Designing an antibody Fv against a Sphingomonas DUF1905 protein

Our starting design is an antibody Fv that sits against a DUF1905 domain-containing protein from an unclassified Sphingomonas, gripping mainly through CDR-H2, CDR-H3 and CDR-L3.

Target: MTDSDDPTHEFETALWRWTPEPPAKGSWHFVTIDGEAADAIRALGFERRMLGGARGFGAVRLRASVNGVPFETSAFPQKESGGYLLPVKAAVRKAAGVGEGDLVTIGLWA

Starting design: VH: QVQLQESGPGLVKPSETLSLTCTVSGGSISGETWSWIRQPPGKGLEWIGYIILSGYTIYNPSLRSRVTISVDTSKNQFSLKLSSVTAADTAVYYCARTLNPYNGNYDIEAIWGQGTMVTVSS VL: DIQMTQSPSSLSASVGDRVTITCQASQDIIKDLNWYQQKPGKAPKLLIYDATTLQTGVPSRFSGSGSGTDFTFTISSLQPEDIATYYCQQNELEPYTFGLGTKVDIK

Computed backbone of the complex, before any changes:
């Protein structure tokens, strides 16, 4: 019997690092989601907001994986592109053995 | 030295909107995680939500239908609006710069405002 | 939502005693756990992040350990100024949640 818990979308993309302008510190690691995967996230977010009685789109909580390492997170909409930013925490990056600039396989359950 | 100061009315009538502003001084608001947390008298802490990247918000699901957090970068401020308040919303409200949850390198010190008491009463 | 079960709810100890507080998460939060100190009438102050790392300026008598679901906060030698309520807080997954707190008093 096949594992029915496979991701609904799977794709390769680059892990990239966002750093604020100096002297500010801290940084974020993201993958950018576009295309059909972004459409699926948007539809999921709309469905949830419609069930709550409000319209519109914002951050969407979802299950994801990076190189098979599962985690939950929120995808943040990019207004101008229509895509999403998926942040990848340090613990997930360490478990997956990945860093900025690496190509990673992203799984989404959307 | 970064400092945060809450401001807004200390008394709000039931069914009205609680509105608070946090003024950030000694540093830039961009690029950090800006949070609202509340504490009912004599009780524990409840995370309300945060705003990041000057526009992306995540809210506690228990409050999501009633809460809006926004940022005004030109004034170096971020704000909280909580609609349709009841006595259950009486609490000390804190604004804070909280650690970046998506980067395991916490170079930035967590800093809280002093808190402001908001009472919901007729 | 991730529930944080903190124990004990209160304790009294003598100056110089070792104090231990535990925090249990309802699911694996890896090491995404923070410890806060709140003195009466004051805002919470972050003491420890990532389960084990002391925030700059925090005295070395404070320490944290654990990973996964079970975490421990220790004051190696309780001082009078350590009278406070201590909270654990997870930041692995929104909504971020706090334990109910442990009130620490001096005998």
């Amino acid at each position: 019997m096949t594992d029915s818990d496979d991701p609904t979308h799977e794709f390769e993309t680059a892990l990239w690092r966002w750093t604020p302008e100096p002297p500010a510190k801290g940084s974020w690691h993201f993958v950018t989601i576009d295309g059909e995967a972004a459409d699926a996230i948007r539809a999921l977010g709309f469905e949830r907001r419609m069930l709550g009685g409000a319209r519109g789109f914002g951050a969407v909580r979802l299950r994801a994986s990076v190189n098979g390492v599962p985690f939950e997170t929120s995808a943040f909409p990019q207004k101008e592109s229509g895509g999403y930013l998926l942040p990848v925490k340090a613990a997930v990056r360490k478990a997956a053995g990945v860093g900025e600039g690496d190509l990673v396989t992203i799984g989404l359950w959307a | 030295q970064v400092q945060l100061q809450e401001s807004g009315p200390g008394l709000v009538k039931p069914s009205e909107t609680l509105s608070l502003t946090c003024t950030v001084s000694g540093g830039s608001i961009s690029g950090e995680t800006w949070s609202w947390i509340r504490q009912p008298p004599g009780k524990g802490l409840e995370w309300i939500g945060y705003i990041i990247l000057s526009g992306y918000t995540i809210y506690n699901p228990s409050l999501r239908s009633r809460v809006t957090i926004s940022v005004d970068t030109s004034k170096n401020q971020f704000s909280l609006k909580l609609s349709s308040v009841t006595a259950a919303d009486t609490a000390v409200y804190y604004c804070a710069r909280t650690l970046n949850p998506y980067n395991g390198n916490y170079d930035i010190e967590a800093i809280w405002g002093q808190g402001t008491m908001v009472t919901v009463s007729s | 939502d991730i529930q944080m079960t903190q124990s004990p709810s209160s304790l009294s100890a003598s100056v110089g005693d070792r104090v231990t507080i535990t925090c249990q998460a309802s699911q694996d939060i890896i090491k995404d756990l923070n410890w806060y100190q709140q003195k009466p009438g004051k805002a919470p102050k972050l003491l420890i992040y990532d389960a084990t790392t002391l925030q700059t300026g925090v005295p070395s008598r404070f320490s944290g350990s654990g990973s996964g679901t079970d975490f421990t906060f220790t004051i190696s030698s309780l001082q009078p100024e350590d009278i406070a309520t201590y909270y654990c807080q997870q930041n692995e997954l929104e909504p971020y949640t706090f334990g109910l707190g442990t009130k620490v008093d001096i005998k």

All structures and outcomes here are computed predictions, not laboratory measurements. Numbering runs sequentially along each chain. Binder residues are marked heavy or light, and all others belong to the target.

Heavy Ile52, Leu53, Tyr56 and Ile58 together cover an aromatic patch formed by the target's Trp18, Trp28 and Phe76. Heavy Tyr102 lies among Trp28, Phe76, Pro87 and Lys89, while CDR-L3 meets the charged Arg61, Glu72 and Lys89. Each candidate is made from, and compared with, the best design so far, the incumbent.

1. Would heavy G104D make the binder better? Prediction: probably, yes. In CDR-H3, the glycine only grazes the target's Ala90. Aspartate hydrogen-bonds to Ser27 and His29 and forms a salt bridge with Arg93, so a carboxylate appears to suit this polar, basic corner. The swap is kept.

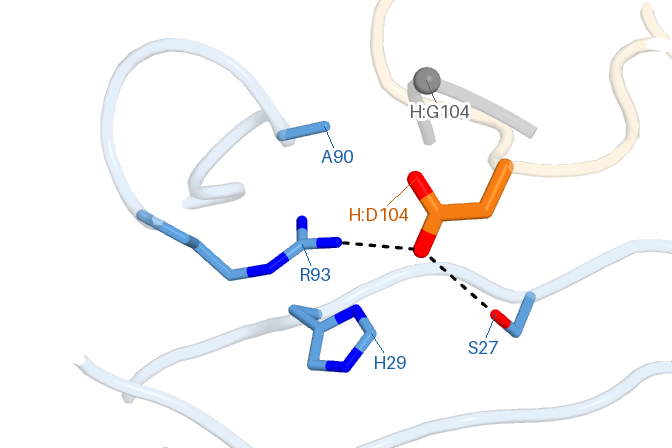
Heavy G104D, with the old residue gray, the new one orange, and target Ser27, His29, Ala90 and Arg93 blue. Each close-up shows one of several predicted models, with close polar atoms joined by dashes; the text counts only contacts that most of the models share.

2. Is heavy P101E an improvement on the incumbent? Prediction: no, roughly equal. This CDR-H3 proline brushes Lys89. Glutamate rests against the lysine but forms no salt bridge, which may be why the opposite charge earns nothing. The incumbent stays.

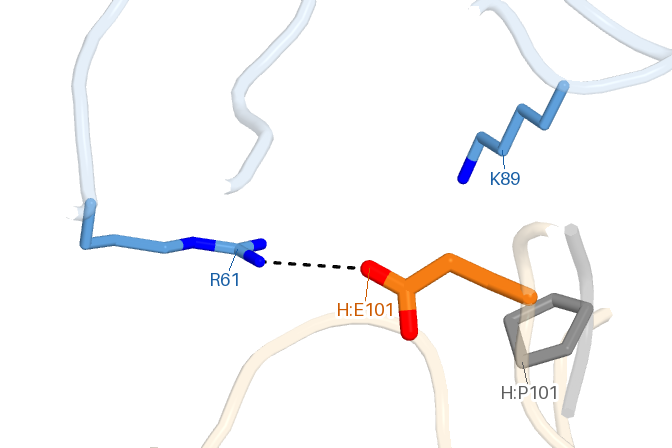
Heavy P101E beside target Arg61 and Lys89.

3. Is heavy P101W predicted to be the better binder? Prediction: no, worse. Tryptophan reaches Arg61, Glu72 and Thr73, but heavy Asp104 loses a backbone hydrogen bond to Ser27 and heavy Asn105 leaves Lys25. The large ring seems to win its contacts at the loop's expense.

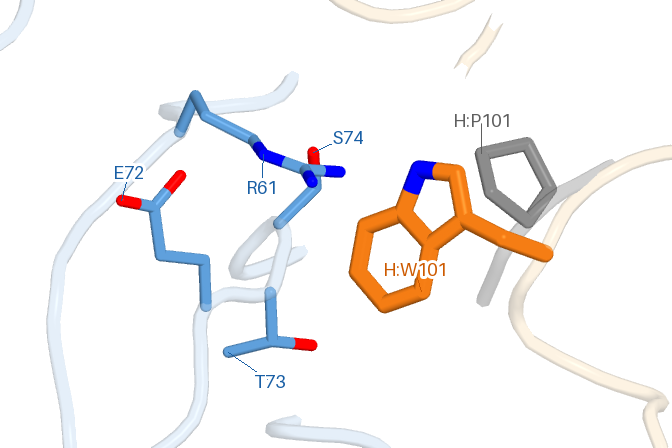
Heavy P101W near target Arg61, Glu72 and Thr73, with the old binder laid onto the new pose.

4. Does heavy G31W retain less predicted affinity than the incumbent? Prediction: yes, far less. This CDR-H1 glycine lightly touches Trp18, Pro20, Ala24 and Trp28. With tryptophan, the binder cannot be placed reliably, perhaps because the ring has no room.

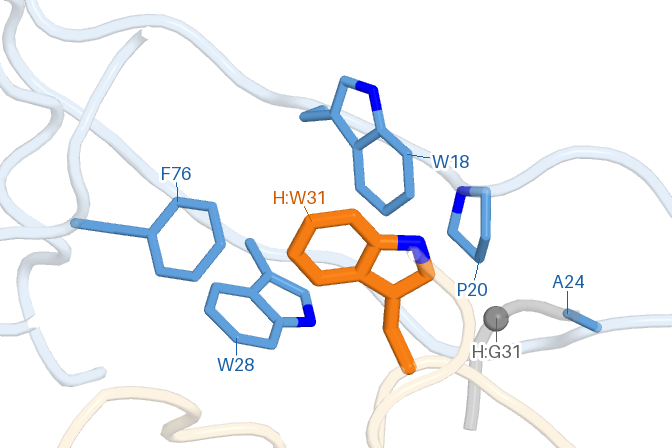
Heavy G31W among target Trp18, Pro20, Ala24 and Trp28.

5. What is the expected effect of heavy I58S on binding? Prediction: strongly negative. The CDR-H2 isoleucine lies against Ala59 and Phe76, whereas the serine candidate finds no convincing fit. A polar hydroxyl may be unwelcome on this greasy surface.

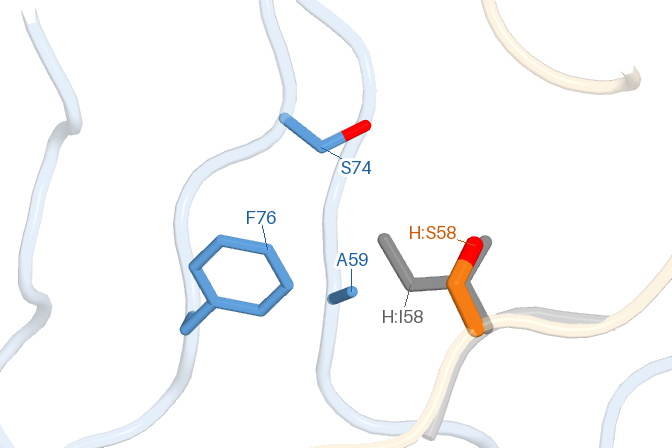
Heavy I58S, laid onto the earlier design's pose, near target Ala59, Ser74 and Phe76.

6. Would heavy D104Y make the binder better? Prediction: probably not; it looks far worse. The swap removes the carboxylate that engages Ser27, His29 and Arg93, and the binder's placement becomes uncertain. Lost charge, added bulk or both could be responsible.

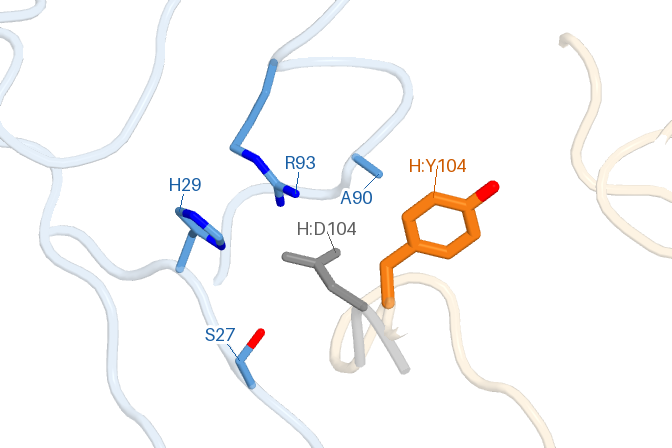
Heavy D104Y beside target Ser27, His29 and Arg93.

7. Does light L93D improve on the incumbent? Prediction: yes, an improvement. The CDR-L3 leucine leans on Arg61 and Glu72. Aspartate stays against Arg61 and adds a salt bridge to it, which apparently outweighs the nearby negative charge of Glu72. This candidate becomes the incumbent.

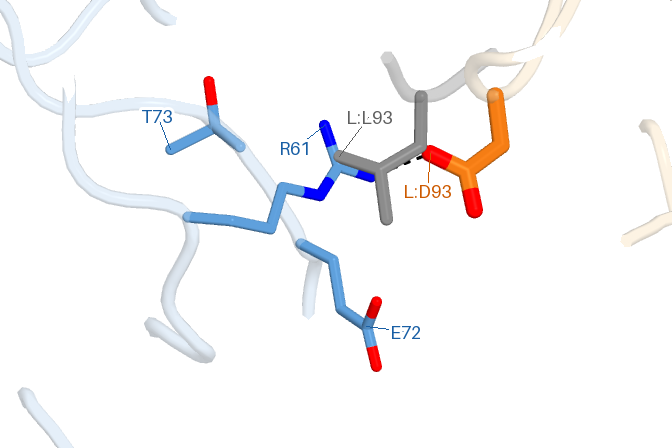
Light L93D with target Arg61, Glu72 and Thr73.

8. Is heavy S30T expected to be the better binder? Prediction: no, comparable. Serine and threonine both just skim Ala24 from CDR-H1, so the extra methyl group seems to have little to do. Serine stays.

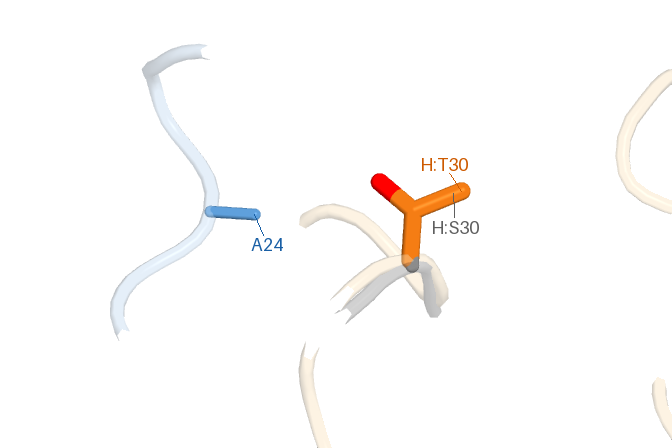
Heavy S30T next to target Ala24.

9. Does heavy E32Y/Y56L with light I30D retain less predicted affinity? Prediction: no, it holds more. Heavy Glu32 hardly reaches Lys25, while its tyrosine replacement settles on Ala24. Heavy Leu56 keeps Phe76 but gives up the old tyrosine's packing and hydrogen bond with Pro77. Light position 30 has no lasting target contact either way. All three swaps go forward, and none can be credited alone.

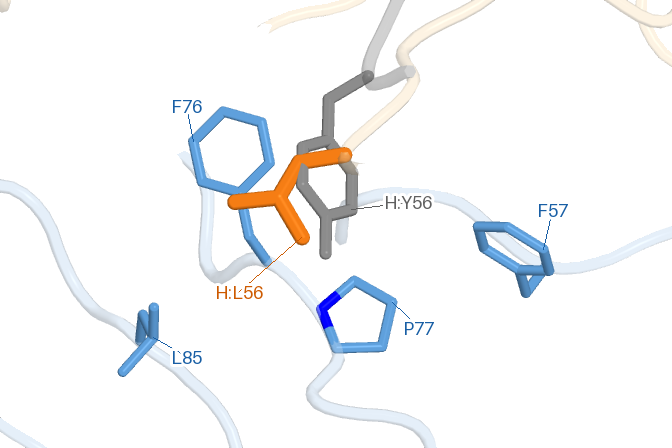
Heavy Y56L among target Phe57, Phe76, Pro77 and Leu85.

10. What is the computed effect of heavy L56F/Y102F/N103P on binding? Prediction: strongly negative. No dependable arrangement emerges. In the incumbent, heavy Leu56 touches Phe76, heavy Tyr102 hydrogen-bonds to Thr73, and heavy Asn103 to the Ser27 backbone. Phenylalanine and proline cannot supply those side-chain bonds, a plausible cost, though we cannot separate the three swaps.

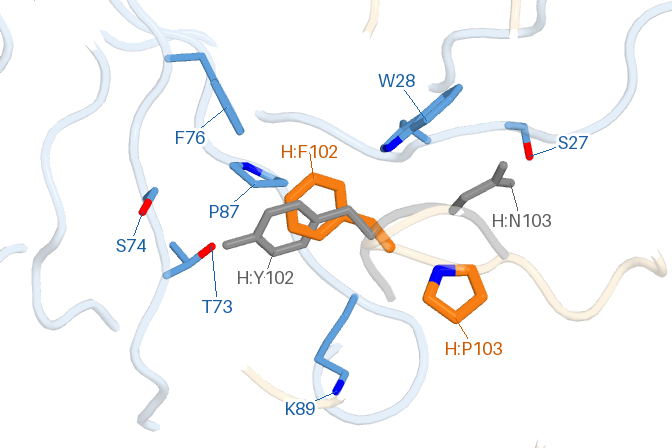
Heavy Y102F/N103P near target Ser27, Trp28, Thr73 and Lys89.

11. Would heavy P101T make the binder better? Prediction: probably, yes. Proline by now rests on Lys89, and threonine keeps that contact while adding a hydrogen bond. Heavy Tyr102 also switches its hydrogen bond from Thr73 to Arg61. A small polar side chain seems to fit here better than glutamate or tryptophan, and the swap is kept.

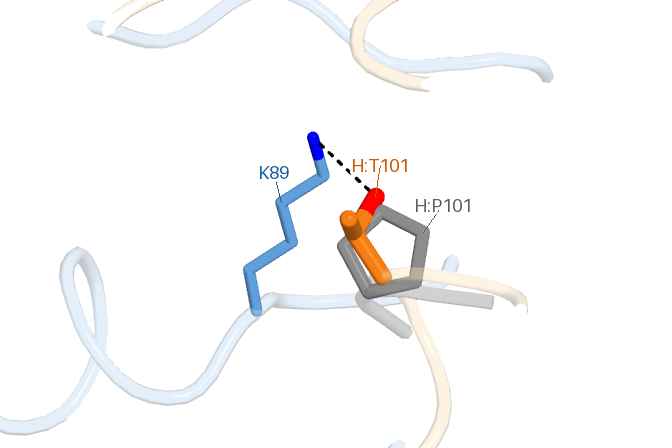
Heavy P101T beside target Lys89.

12. Is heavy I52M an improvement on this incumbent? Prediction: no, a step backward. Both side chains reach Trp28 and Phe76 from CDR-H2. Although heavy Leu56 gains Phe30, the hydrogen bonds from heavy Tyr102 to Arg61 and light Glu94 to Ser74 disappear, suggesting an indirect cost.

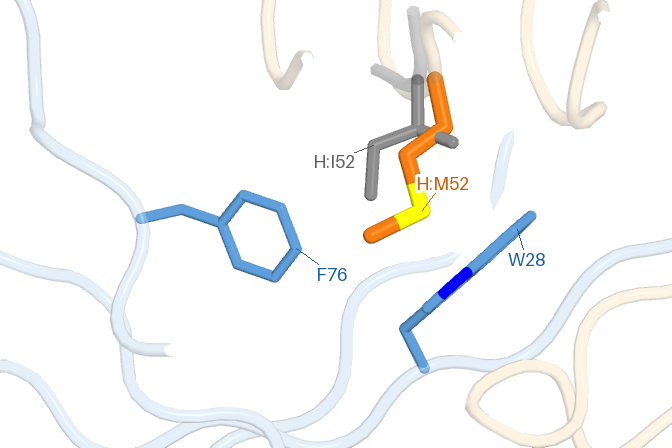
Heavy I52M with target Trp28 and Phe76.

13. Is heavy G31S predicted to be the better binder? Prediction: no, worse. Serine presses on Pro20, which glycine only brushes, but heavy Leu53 loses Trp28 and heavy Tyr102 its bond to Arg61. Even a small side chain here may nudge the binder out of place.

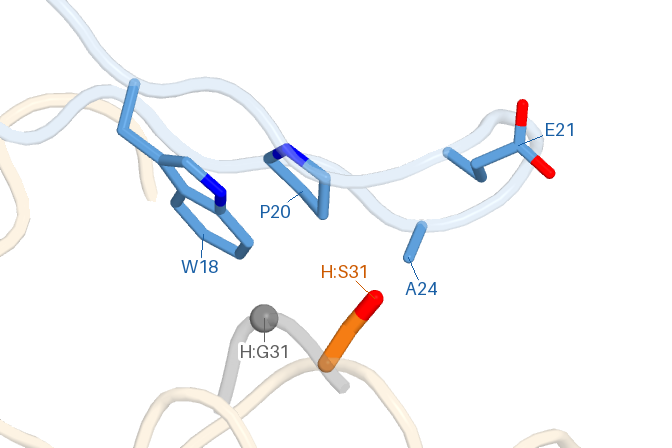
Heavy G31S near target Trp18, Pro20, Glu21 and Ala24.

14. Does heavy I52P retain less predicted affinity? Prediction: yes, it retains less. Proline keeps Trp28 but not Phe76. CDR-H3 gains contact with Gly26, yet heavy Leu53 loses Phe30, heavy Asn100 loses Trp28, and heavy Tyr102 again loses its Arg61 bond. Proline's constrained backbone may shift how the loops sit.

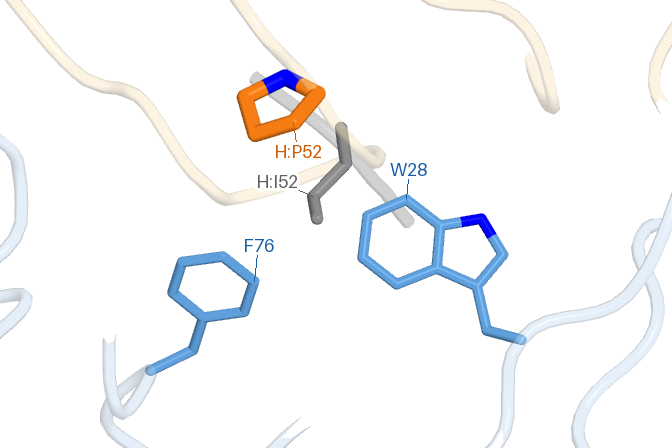
Heavy I52P with target Trp28 and Phe76.

15. What is the expected effect of heavy I52A on binding? Prediction: neutral. Alanine also keeps only Trp28, while heavy Asp104 stops packing against Ser27 and light Glu94 loses its Ser74 bond. However, heavy Leu56 picks up Trp28, and the bond from heavy Tyr102 to Arg61 survives, which may distinguish alanine from methionine and proline. Isoleucine stays.

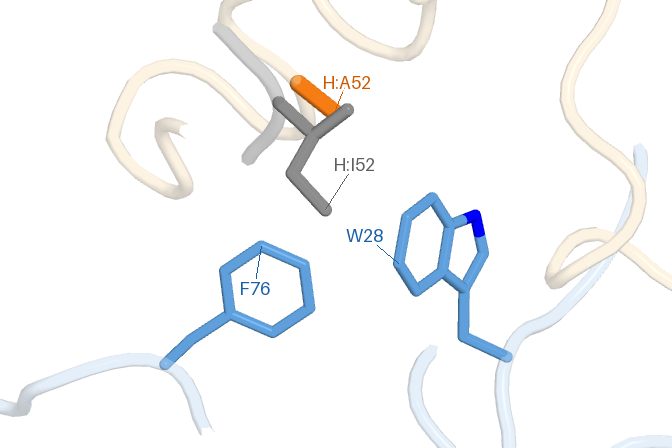
Heavy I52A with target Trp28 and Phe76.

16. Would heavy G31K make the binder better? Prediction: probably not; it looks far worse. Lysine makes only glancing contact with Pro20, Glu21 and Ala24, and heavy Leu53 comes off Trp28. That fits a site with little room, although the contacts do not explain the size of the drop.

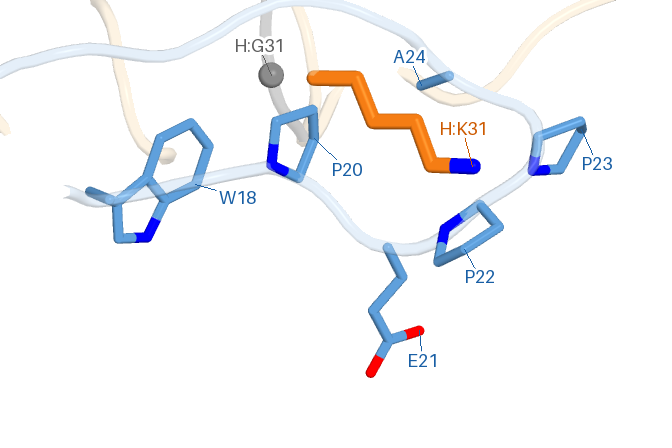
Heavy G31K near target Trp18 and the loop from Pro20 to Ala24.

17. Does heavy L53V/D104K with light E94D improve on the incumbent? Prediction: no, a large step backward. The candidate has no trustworthy placement. It shortens heavy Leu53, which covers Trp18, Trp28 and Phe30, and light Glu94, which engages Arg55, Arg61 and Ser74. It also turns the acidic partner of Arg93 positive. Repulsion is plausible, but any of the swaps could contribute.

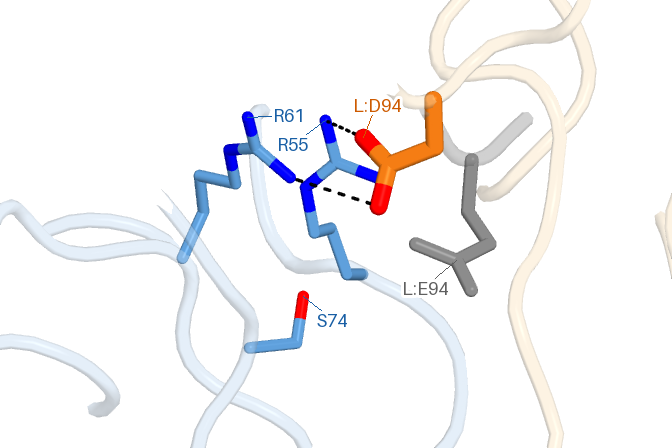
Light E94D with target Arg55, Arg61 and Ser74.

18. Is heavy I58A/Y106R with light K31D predicted to be the better binder? Prediction: yes, better. Heavy Ile58 lies against Arg55, Ala59 and Phe76, while alanine just grazes the latter two. Meanwhile heavy Thr57 gains a backbone hydrogen bond with Ala59, and heavy Leu56 reaches Phe30 and Leu85. Alanine may let CDR-H2 draw closer without serine's polarity. The other swapped positions make no steady target contact before or after, but may still matter. All three swaps are kept.

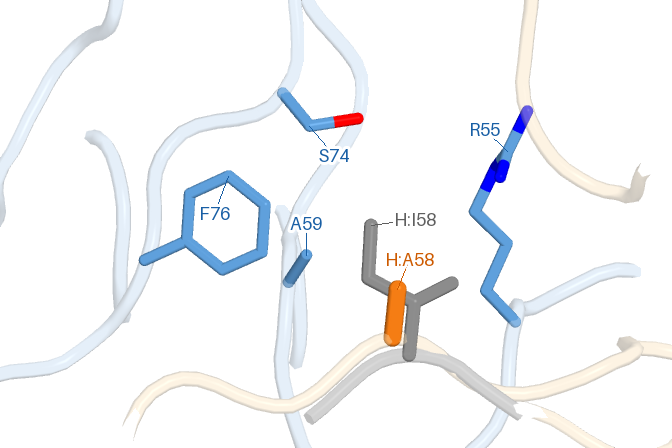
Heavy I58A among target Arg55, Ala59, Ser74 and Phe76.

This last candidate is the best overall, predicted to bind far better than the start. It carries heavy E32Y/Y56L/I58A/P101T/G104D/Y106R and light I30D/K31D/L93D.

Final design: VH: QVQLQESGPGLVKPSETLSLTCTVSGGSISGYTWSWIRQPPGKGLEWIGYIILSGLTAYNPSLRSRVTISVDTSKNQFSLKLSSVTAADTAVYYCARTLNTYNDNRDIEAIWGQGTMVTVSS VL: DIQMTQSPSSLSASVGDRVTITCQASQDIDDDLNWYQQKPGKAPKLLIYDATTLQTGVPSRFSGSGSGTDFTFTISSLQPEDIATYYCQQNEDEPYTFGLGTKVDIK

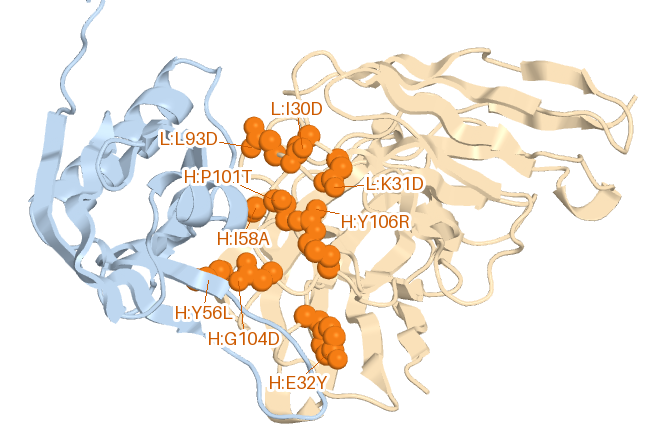
The final complex, with the target pale blue, the binder pale orange, and side chains that differ from the start as orange spheres.

So what does this target want? The predictions favor a hydrophobic center, with heavy Ile52, Leu53, Leu56 and Tyr102 covering the aromatic patch around Trp28 and Phe76. Around it they favor acids facing the target's basic residues: heavy Asp104 at Arg93, light Asp93 and Glu94 at Arg61, and light Glu92 at Lys89. They also favor a small polar threonine at heavy 101, and designs that preserve the hydrogen bonds from heavy Tyr102 to Arg61 and heavy Asn103 to Ser27.

Glycine is preferred at heavy 31 over every replacement tried, and heavy 58 fares best when nonpolar, with alanine supported only alongside its companion swaps. The predictions argue against serine at heavy 58, methionine or proline at heavy 52, tryptophan at heavy 101, and giving up the aspartate at heavy 104. Above all, they discourage gaining one local contact at the price of those that seat the neighboring loops.